# Reading a nanobody interface on a DUF1858 protein

The surface this nanobody covers on the DUF1858 domain-containing protein from Desulfosarcina consists mainly of two helical stretches and the loop that follows the second.

Target sequence: MGINISESSTIKELLDQHPYLLHTFVDLGLMCVGCPADAFHNLSDVAKEYNLDKKKLMTRLEKVIDNVMAGKTNR

Starting nanobody: QWQLVESGGGLVQAGGSLRLSCTASGFTVSTYIIGWYRQTAGNEREWVALIFDEGRIAYADSVKGRFTISRDNAKNTVYLQMNSLKPEDTAVYYCATLNAYTGEVDSWGQGTPVTVSS

The predicted pose of the binder on its target:
């Protein structure tokens, strides 16, 4: 499985495929994670609404996914 | 000291089942993300399944529908029920704790070998 997320991916789609992103979204300050509204918000909308750098957001999510998928050790 | 100890590996015929156990000491499994990884000869370890501290579960596509991860908090143990086993499931299986914010593995178990013969 390669890392395959898009700025057009919804929060619901990402959490369905990568539920381990939950804590990252909470840390970013998203108010409603894991609720029905997730199906209506993509990463581009989230970046705009929360005044986040879209490139940094995508990079952070991709890094977490890569760490999990590859079993990367922090030491 | 923190330890994860895997057990339950062995030799099984294709189509068979095995149940792996990962028992923790020095920490409580329900406060961490616990995962199963596997490593085939000559390859990097690959993700198999995760169980989150709050109970959500994720599987790799290659095992979805065949493997089930579960947790028994009273025994401080995480299980991997492996059904409909295939020769390509042959690997050393490792249990691991993951950092919730980075996704990095904090601790590995010693591994339990599984061989699926055709």
């Amino acid at each position: 499985m390669g890392i395959n997320i898009s700025e057009s991916s919804t929060i619901k789609e990402l959490l369905d495929q990568h539920p381990y992103l939950l804590h990252t979204f909470v840390d970013l300050g998203l108010m409603c994670v894991g609720c029905p509204a997730d199906a209506f918000h993509n990463l581009s909308d989230v970046a705009k609404e929360y005044n986040l750098d879209k490139k940094k957001l995508m990079t952070r999510l991709e890094k977490v996914i890569d760490n999990v998928m590859a079993g990367k050790t922090n030491r | 000291q923190w330890q994860l100890v895997e057990s339950g590996g062995g030799l099984v015929q294709a189509g068979g089942s095995l149940r792996l156990s990962c028992t923790a000491s020095g920490f409580t499994v329900s406060t961490y993300i616990i995962g199963w990884y596997r490593q085939t000869a000559g390859n990097e370890r690959e993700w198999v399944a995760l169980i989150f501290d709050e109970g959500r579960i994720a599987y790799a596509d290659s095992v979805k529908g065949r493997f089930t991860i579960s947790r028994d908090n009273a025994k401080n143990t995480v299980y991997l029920q492996m059904n409909s086993l295939k020769p390509e499931d042959t690997a050393v299986y490792y249990c691991a704790t993951l950092n919730a914010y980075t996704g990095e593995v904090d601790s590995w178990g010693q591994g339990t070998p599984v061989t699926v013969s055709s």

All structures and binding effects here come from computer modelling, not experiment. Numbering is sequential along each chain and follows no antibody scheme.

At the start, the nanobody's CDR2 lies over target Pro19, Tyr20 and Leu22. CDR3 runs from target His23 and Asp27 across to Asn67 and Val68, then follows the loop from Gly71 to Asn74, with framework residues alongside. Each design is made from, and compared with, the best design so far.

## The CDR2 turn and the span of CDR3

The first design, p.Glu54Lys, reverses the charge of a CDR2 residue that only grazes target Leu22. Predicted binding is about the same, so the edit is dropped. Lys54 finds no lasting partner, which probably explains why its charge matters little.

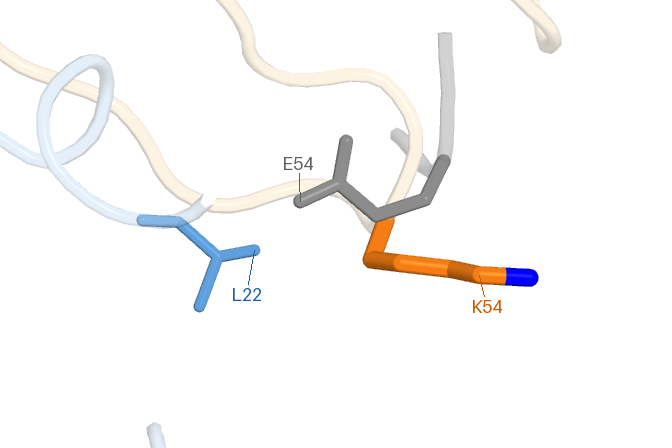
Binder edit p.Glu54Lys near target Leu22, with the old side chain gray, the new one orange and target residues blue. Dashes in these pictures mark polar contacts in a single prediction; the discussion ignores those that don't recur across predictions.

In CDR3, p.Tyr101Phe removes the hydroxyl from a ring resting against target His23 and Asp27. This is predicted to leave binding essentially unchanged, and tyrosine stays. Phe101 keeps only the Asp27 contact, while binder Trp47 picks up target Val68 and binder Phe52 picks up His23. The hydroxyl appears dispensable.

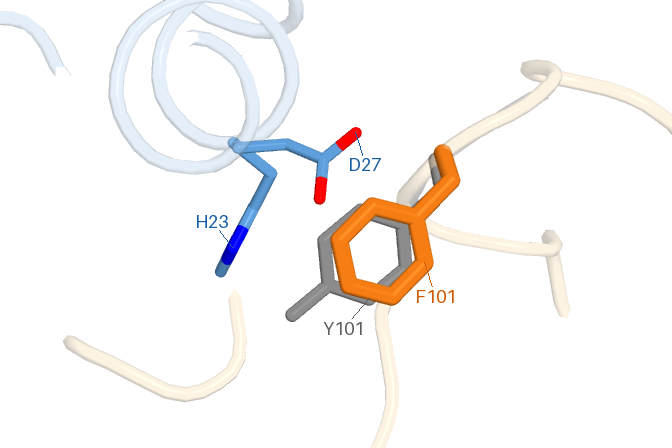
Binder edit p.Tyr101Phe beside target His23 and Asp27.

With p.Glu104Thr, an acidic residue lying against target Asn67 and Asn74 becomes short and neutral. Predicted binding hardly moves, so the starting design stands. Thr104 keeps both contacts and adds target Lys72, and the same Trp47 and Phe52 contacts appear again. Removing the charge does not seem sufficient to help.

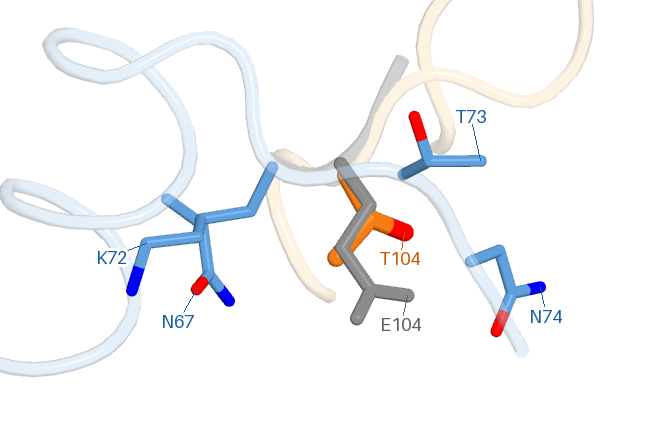
Binder edit p.Glu104Thr with target Asn67, Lys72, Thr73 and Asn74.

The design p.Tyr101Leu + p.Glu104Leu replaces both the ring at target His23 and Asp27 and the acid at Asn67 and Asn74. The pair is predicted to strengthen binding and becomes the best design so far. Leu101 retains both partners, and Leu104 spreads over target Asn67, Lys72, Thr73 and Asn74. Binder Phe52 gains His23, while binder Gly103 loses its backbone hydrogen bond to target Val68. Leucine may fit well against the carbon-rich parts of these polar residues, but neither edit can be credited alone.

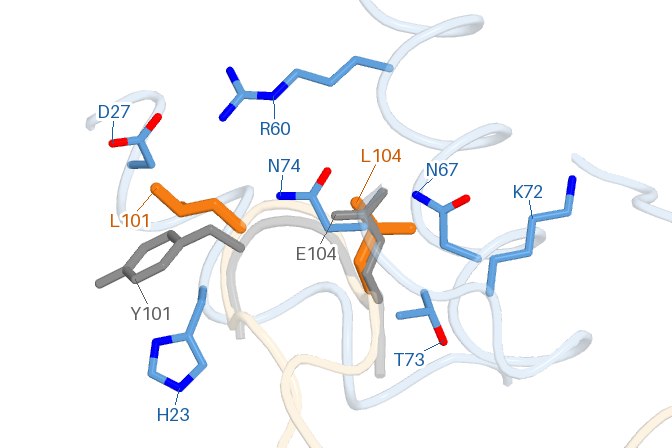
Binder edits p.Tyr101Leu + p.Glu104Leu with target His23, Asp27, Asn67 and Lys72 to Asn74.

In p.Asp53Ser + p.Gly103Gln, both original residues make only glancing contact: Asp53 with target His23, and Gly103 with target Val64, Asn67 and Val68. The combination is predicted to weaken binding and is set aside. No reliable bound arrangement emerges, so there are no new contacts to interpret. Replacing glycine could crowd CDR3, though this design cannot separate the two edits.

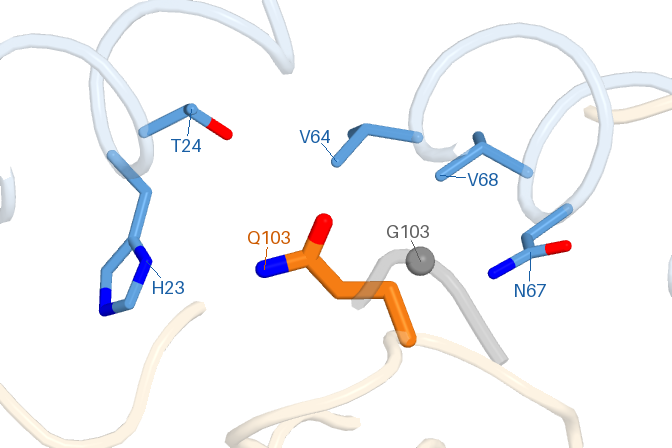
Binder edit p.Gly103Gln near target His23, Thr24, Val64, Asn67 and Val68.

## CDR2 over target Pro19 to His23

The edit p.Phe52Val trades a ring touching target Pro19, Tyr20 and His23 for a small branched side chain. It is predicted to strengthen binding greatly and is carried forward. Val52 gives up His23 but still covers Pro19 and Tyr20, and Ile33 in the binder's CDR1 now reaches Tyr20 too. A plausible reading is that the ring holds the surfaces apart, whereas valine lets its neighbor settle in.

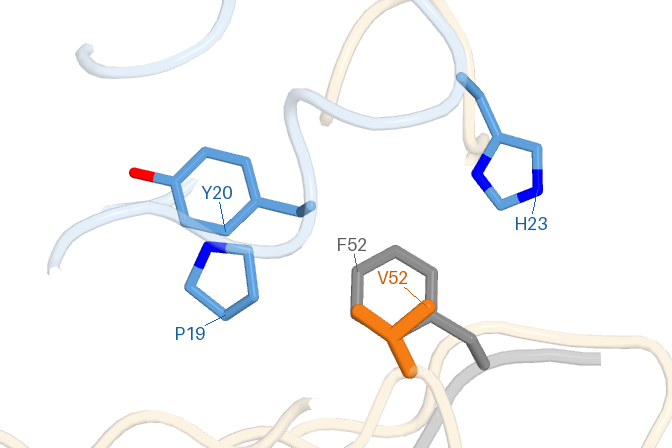
Binder edit p.Phe52Val against target Pro19, Tyr20 and His23.

Binder Arg56 lies across target Pro19 and Leu22, and p.Arg56Leu makes it shorter and uncharged. There is little predicted effect on binding, so arginine remains. Leu56 touches only Pro19, and binder Leu104 loses target Thr73. Some hydrocarbon against the proline may be all this position needs to supply.

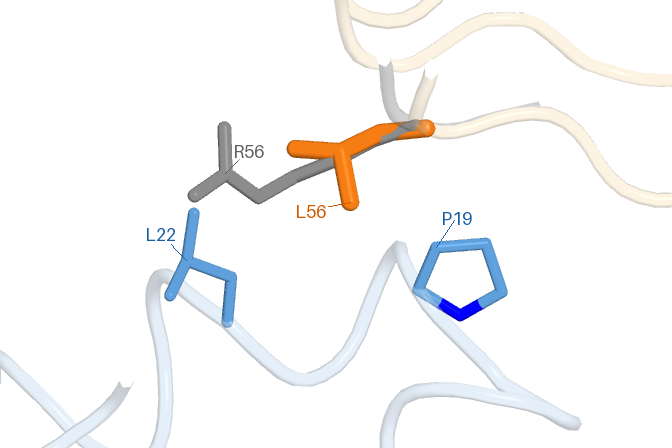
Binder edit p.Arg56Leu beside target Pro19 and Leu22.

Next, p.Glu54Asp removes one methylene from a side chain that currently has no stable target contact. The shorter acid is predicted to strengthen binding and joins the best design so far. Asp54 rests on target Leu22, which binder Arg56 relinquishes, and binder Asp53 gains a hydrogen bond to target His23. Since the charge is unchanged, a better-seated CDR2 turn is the likely cause.

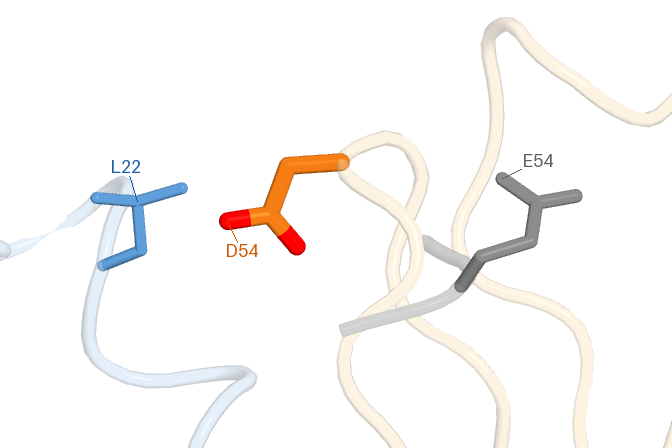
Binder edit p.Glu54Asp near target Leu22, with the old binder superimposed on the new pose.

At the same position, p.Asp54Asn turns the acid touching target Leu22 into an amide of similar size. Predicted binding holds level, and Asp54 is kept. Asn54 preserves the contact, while binder Arg56 forms a salt bridge with target Asp16 to no evident net benefit. Taken together, the variants at position 54 suggest that length matters more than charge.

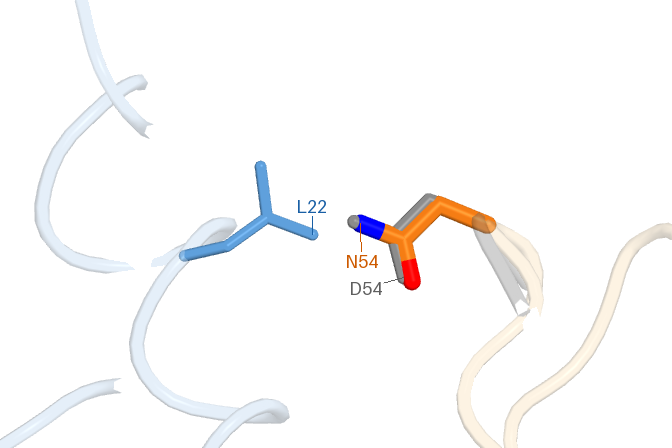
Binder edit p.Asp54Asn next to target Leu22.

## CDR3 at target Asn67 and Val68, and the flanks of CDR2

The design p.Leu98Trp + p.Thr102Val alters a leucine that sits against target Val68 and a threonine whose backbone hydrogen-bonds to target Asn67. Together the edits are predicted to weaken binding severely, and neither is retained. The modelled complex is too uncertain to assign contacts. Tryptophan may be too bulky beside Val68, but a cost from losing the threonine hydroxyl cannot be excluded.

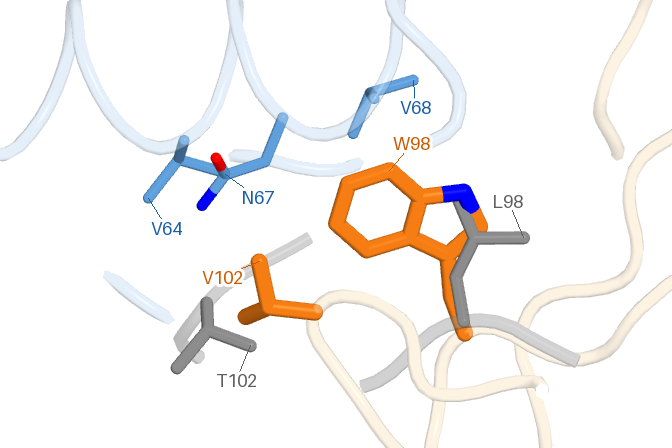
Binder edits p.Leu98Trp + p.Thr102Val, superimposed on the earlier design's pose, with target Val64, Asn67 and Val68.

The single edit p.Thr102Pro places a ring in the backbone that bonds to target Asn67. It is predicted to weaken binding sharply, so threonine stays. Pro102 still makes the hydrogen bond, and the contacts therefore do not explain the loss. Proline restricts backbone angles and lacks an amide hydrogen, either of which could disturb the loop's own shape.

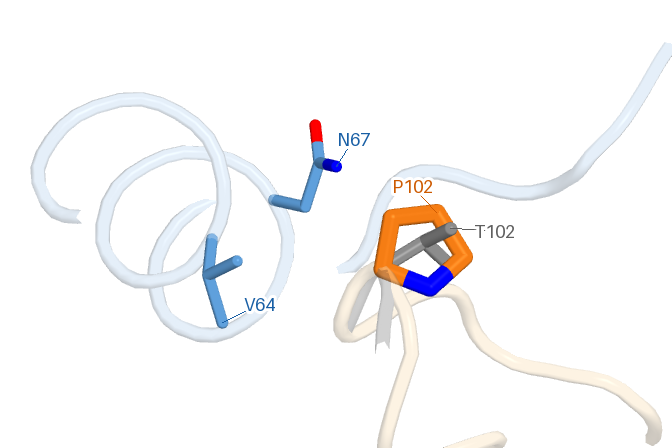
Binder edit p.Thr102Pro with target Val64 and Asn67.

Back in CDR2, p.Leu50Val shortens a side chain that leans on target Tyr20. The prediction is for much the same binding, and leucine remains. Val50 only brushes target Pro19 and Tyr20, suggesting that close packing from this position is not essential.

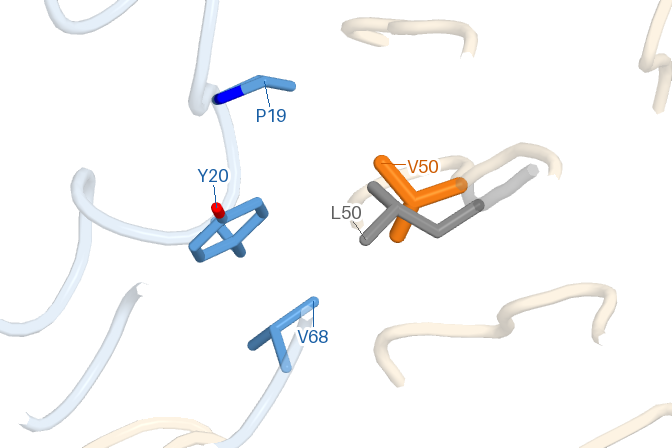
Binder edit p.Leu50Val with target Pro19, Tyr20 and Val68.

On the other flank, p.Ala58Val adds two methyl groups to a residue touching target Pro19. This is predicted neither to strengthen nor to weaken binding appreciably, so alanine stays. Val58 meets the same proline and nothing new, so its extra bulk probably occupies open space.

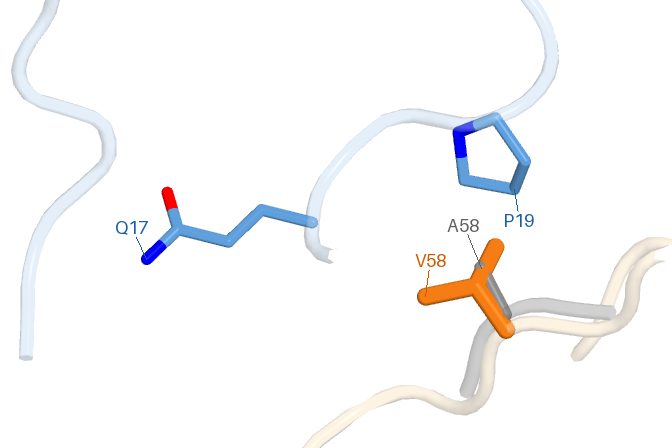
Binder edit p.Ala58Val near target Gln17 and Pro19.

With p.Thr102Ser, the residue bonded through its backbone to target Asn67 loses a methyl group and keeps its hydroxyl. Predicted binding is little altered, and the edit is not carried forward. Ser102 maintains the bond. The methyl seems unimportant, consistent with proline's penalty arising in the backbone.

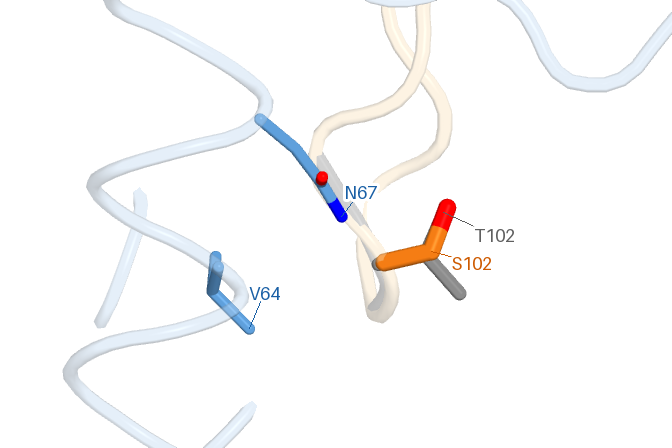
Binder edit p.Thr102Ser beside target Val64 and Asn67.

## Around target Tyr20 and His23

The edit p.Val52Trp puts an indole where valine covers target Pro19 and Tyr20. It is predicted to weaken binding by a wide margin and is discarded. Trp52 touches both residues, but three of the binder's other contacts disappear: Ile33 with Tyr20, Asp54 with Leu22, and the Asp53 hydrogen bond to His23. A new backbone hydrogen bond between binder Trp47 and target Met69 does not compensate. As with phenylalanine, a large ring seems to keep neighboring residues off the target.

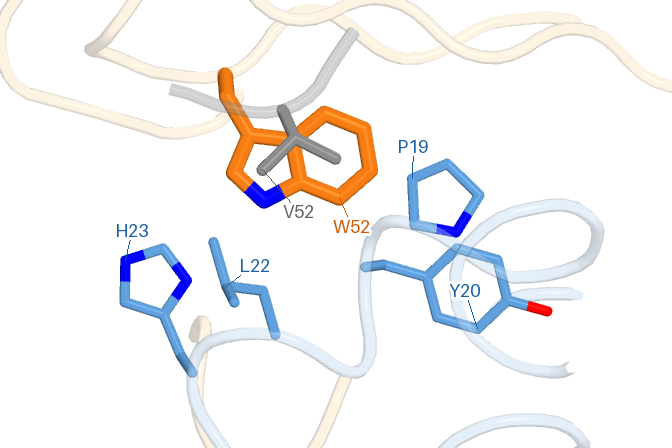
Binder edit p.Val52Trp with target Pro19, Tyr20, Leu22 and His23.

Binder Ala100 touches target His23, and p.Ala100Glu introduces a longer, acidic side chain there. Binding is predicted to stay about level, leaving alanine in place. Glu100 contacts the same histidine without adding a hydrogen bond or salt bridge, so its carboxylate may simply remain in solvent.

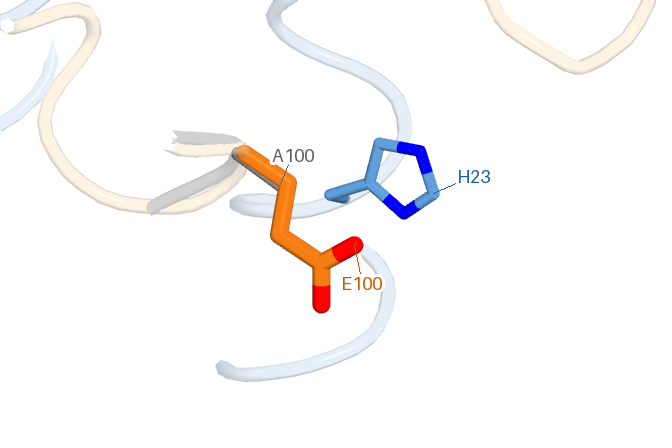
Binder edit p.Ala100Glu beside target His23.

Now on its own, p.Gly103Gln adds a side chain where glycine skims target Val64, Asn67 and Val68. This design is predicted to weaken binding, so glycine is kept. Gln103 reaches target Tyr20, Val64 and Val68, but binder Ile33 loses Tyr20 and binder Leu101 loses both His23 and Asp27. Glutamine appears to act as a wedge. It could also account for the earlier loss when paired with p.Asp53Ser, although that edit's own effect remains unknown.

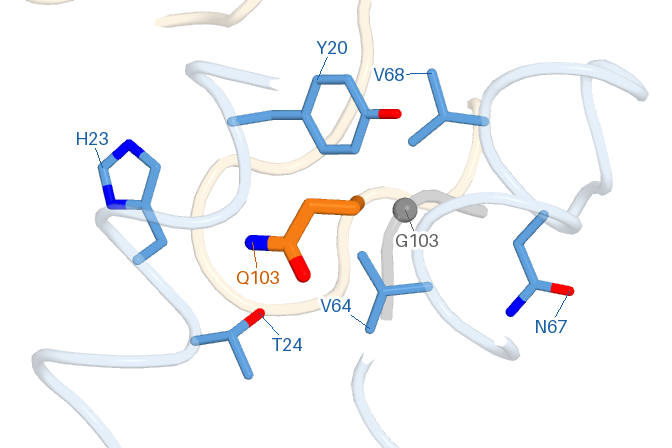
Binder edit p.Gly103Gln among target Tyr20, His23, Thr24, Val64, Asn67 and Val68.

In p.Leu50Tyr, an aromatic ring replaces the leucine against target Tyr20. The edit is predicted to weaken binding substantially and is not adopted. Tyr50 touches target Pro19, Tyr20 and Val68 with nothing lost elsewhere, so the contacts alone give no explanation. Because leucine and valine are both tolerated, the ring may be too large or rigid for the space, or may bury its hydroxyl without a partner.

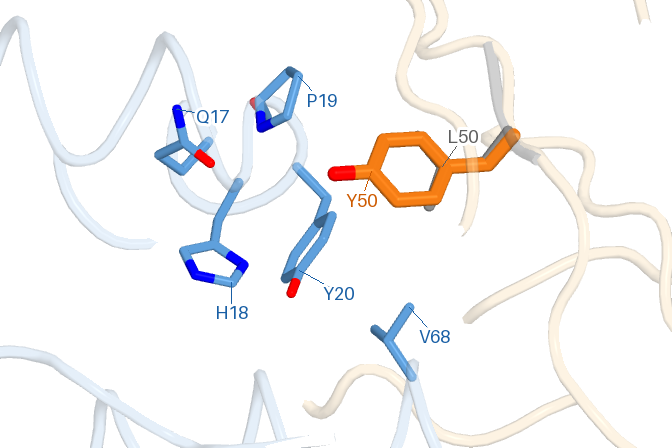
Binder edit p.Leu50Tyr with target Gln17, His18, Pro19, Tyr20 and Val68.

## The interface as a whole

The best design overall carries p.Phe52Val + p.Glu54Asp + p.Tyr101Leu + p.Glu104Leu. These edits are predicted to strengthen binding greatly over the start, with moderate confidence in the modelled interface.

Final nanobody: QWQLVESGGGLVQAGGSLRLSCTASGFTVSTYIIGWYRQTAGNEREWVALIVDDGRIAYADSVKGRFTISRDNAKNTVYLQMNSLKPEDTAVYYCATLNALTGLVDSWGQGTPVTVSS

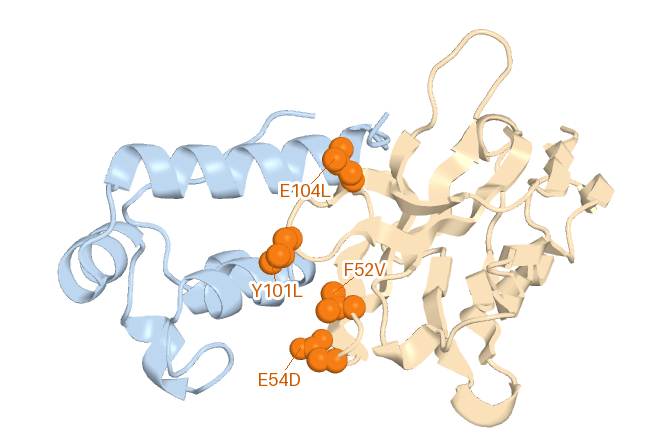
The whole final complex, with the target pale blue, the binder pale orange and side chains that differ from the start as orange spheres.

Over target Pro19 and Tyr20, the predictions favor compact aliphatic side chains on the binder: valine at 52 and leucine or valine at 50, with Ile33 alongside. Beside target Leu22, they favor a short aspartate or asparagine at 54, with binder Asp53 hydrogen-bonding to His23. Binder positions 56, 58 and 100 tolerate the alternatives tried.

In CDR3, the favored combination has leucines at 101 and 104, facing target His23 and Asp27 on one side and Asn67 and the following loop on the other. Glycine suits 103, and threonine or serine suits 102. The binder's Leu98, Val105 and framework Tyr37, Trp47 and Trp108 complete the modelled interface along target Val68 to Lys72.

The predictions argue against aromatic rings at binder positions 50 and 52, proline at 102, glutamine at 103, and the pairing of Trp98 with Val102. On this surface, they favor side chains that fit while leaving their neighbors room to reach the target.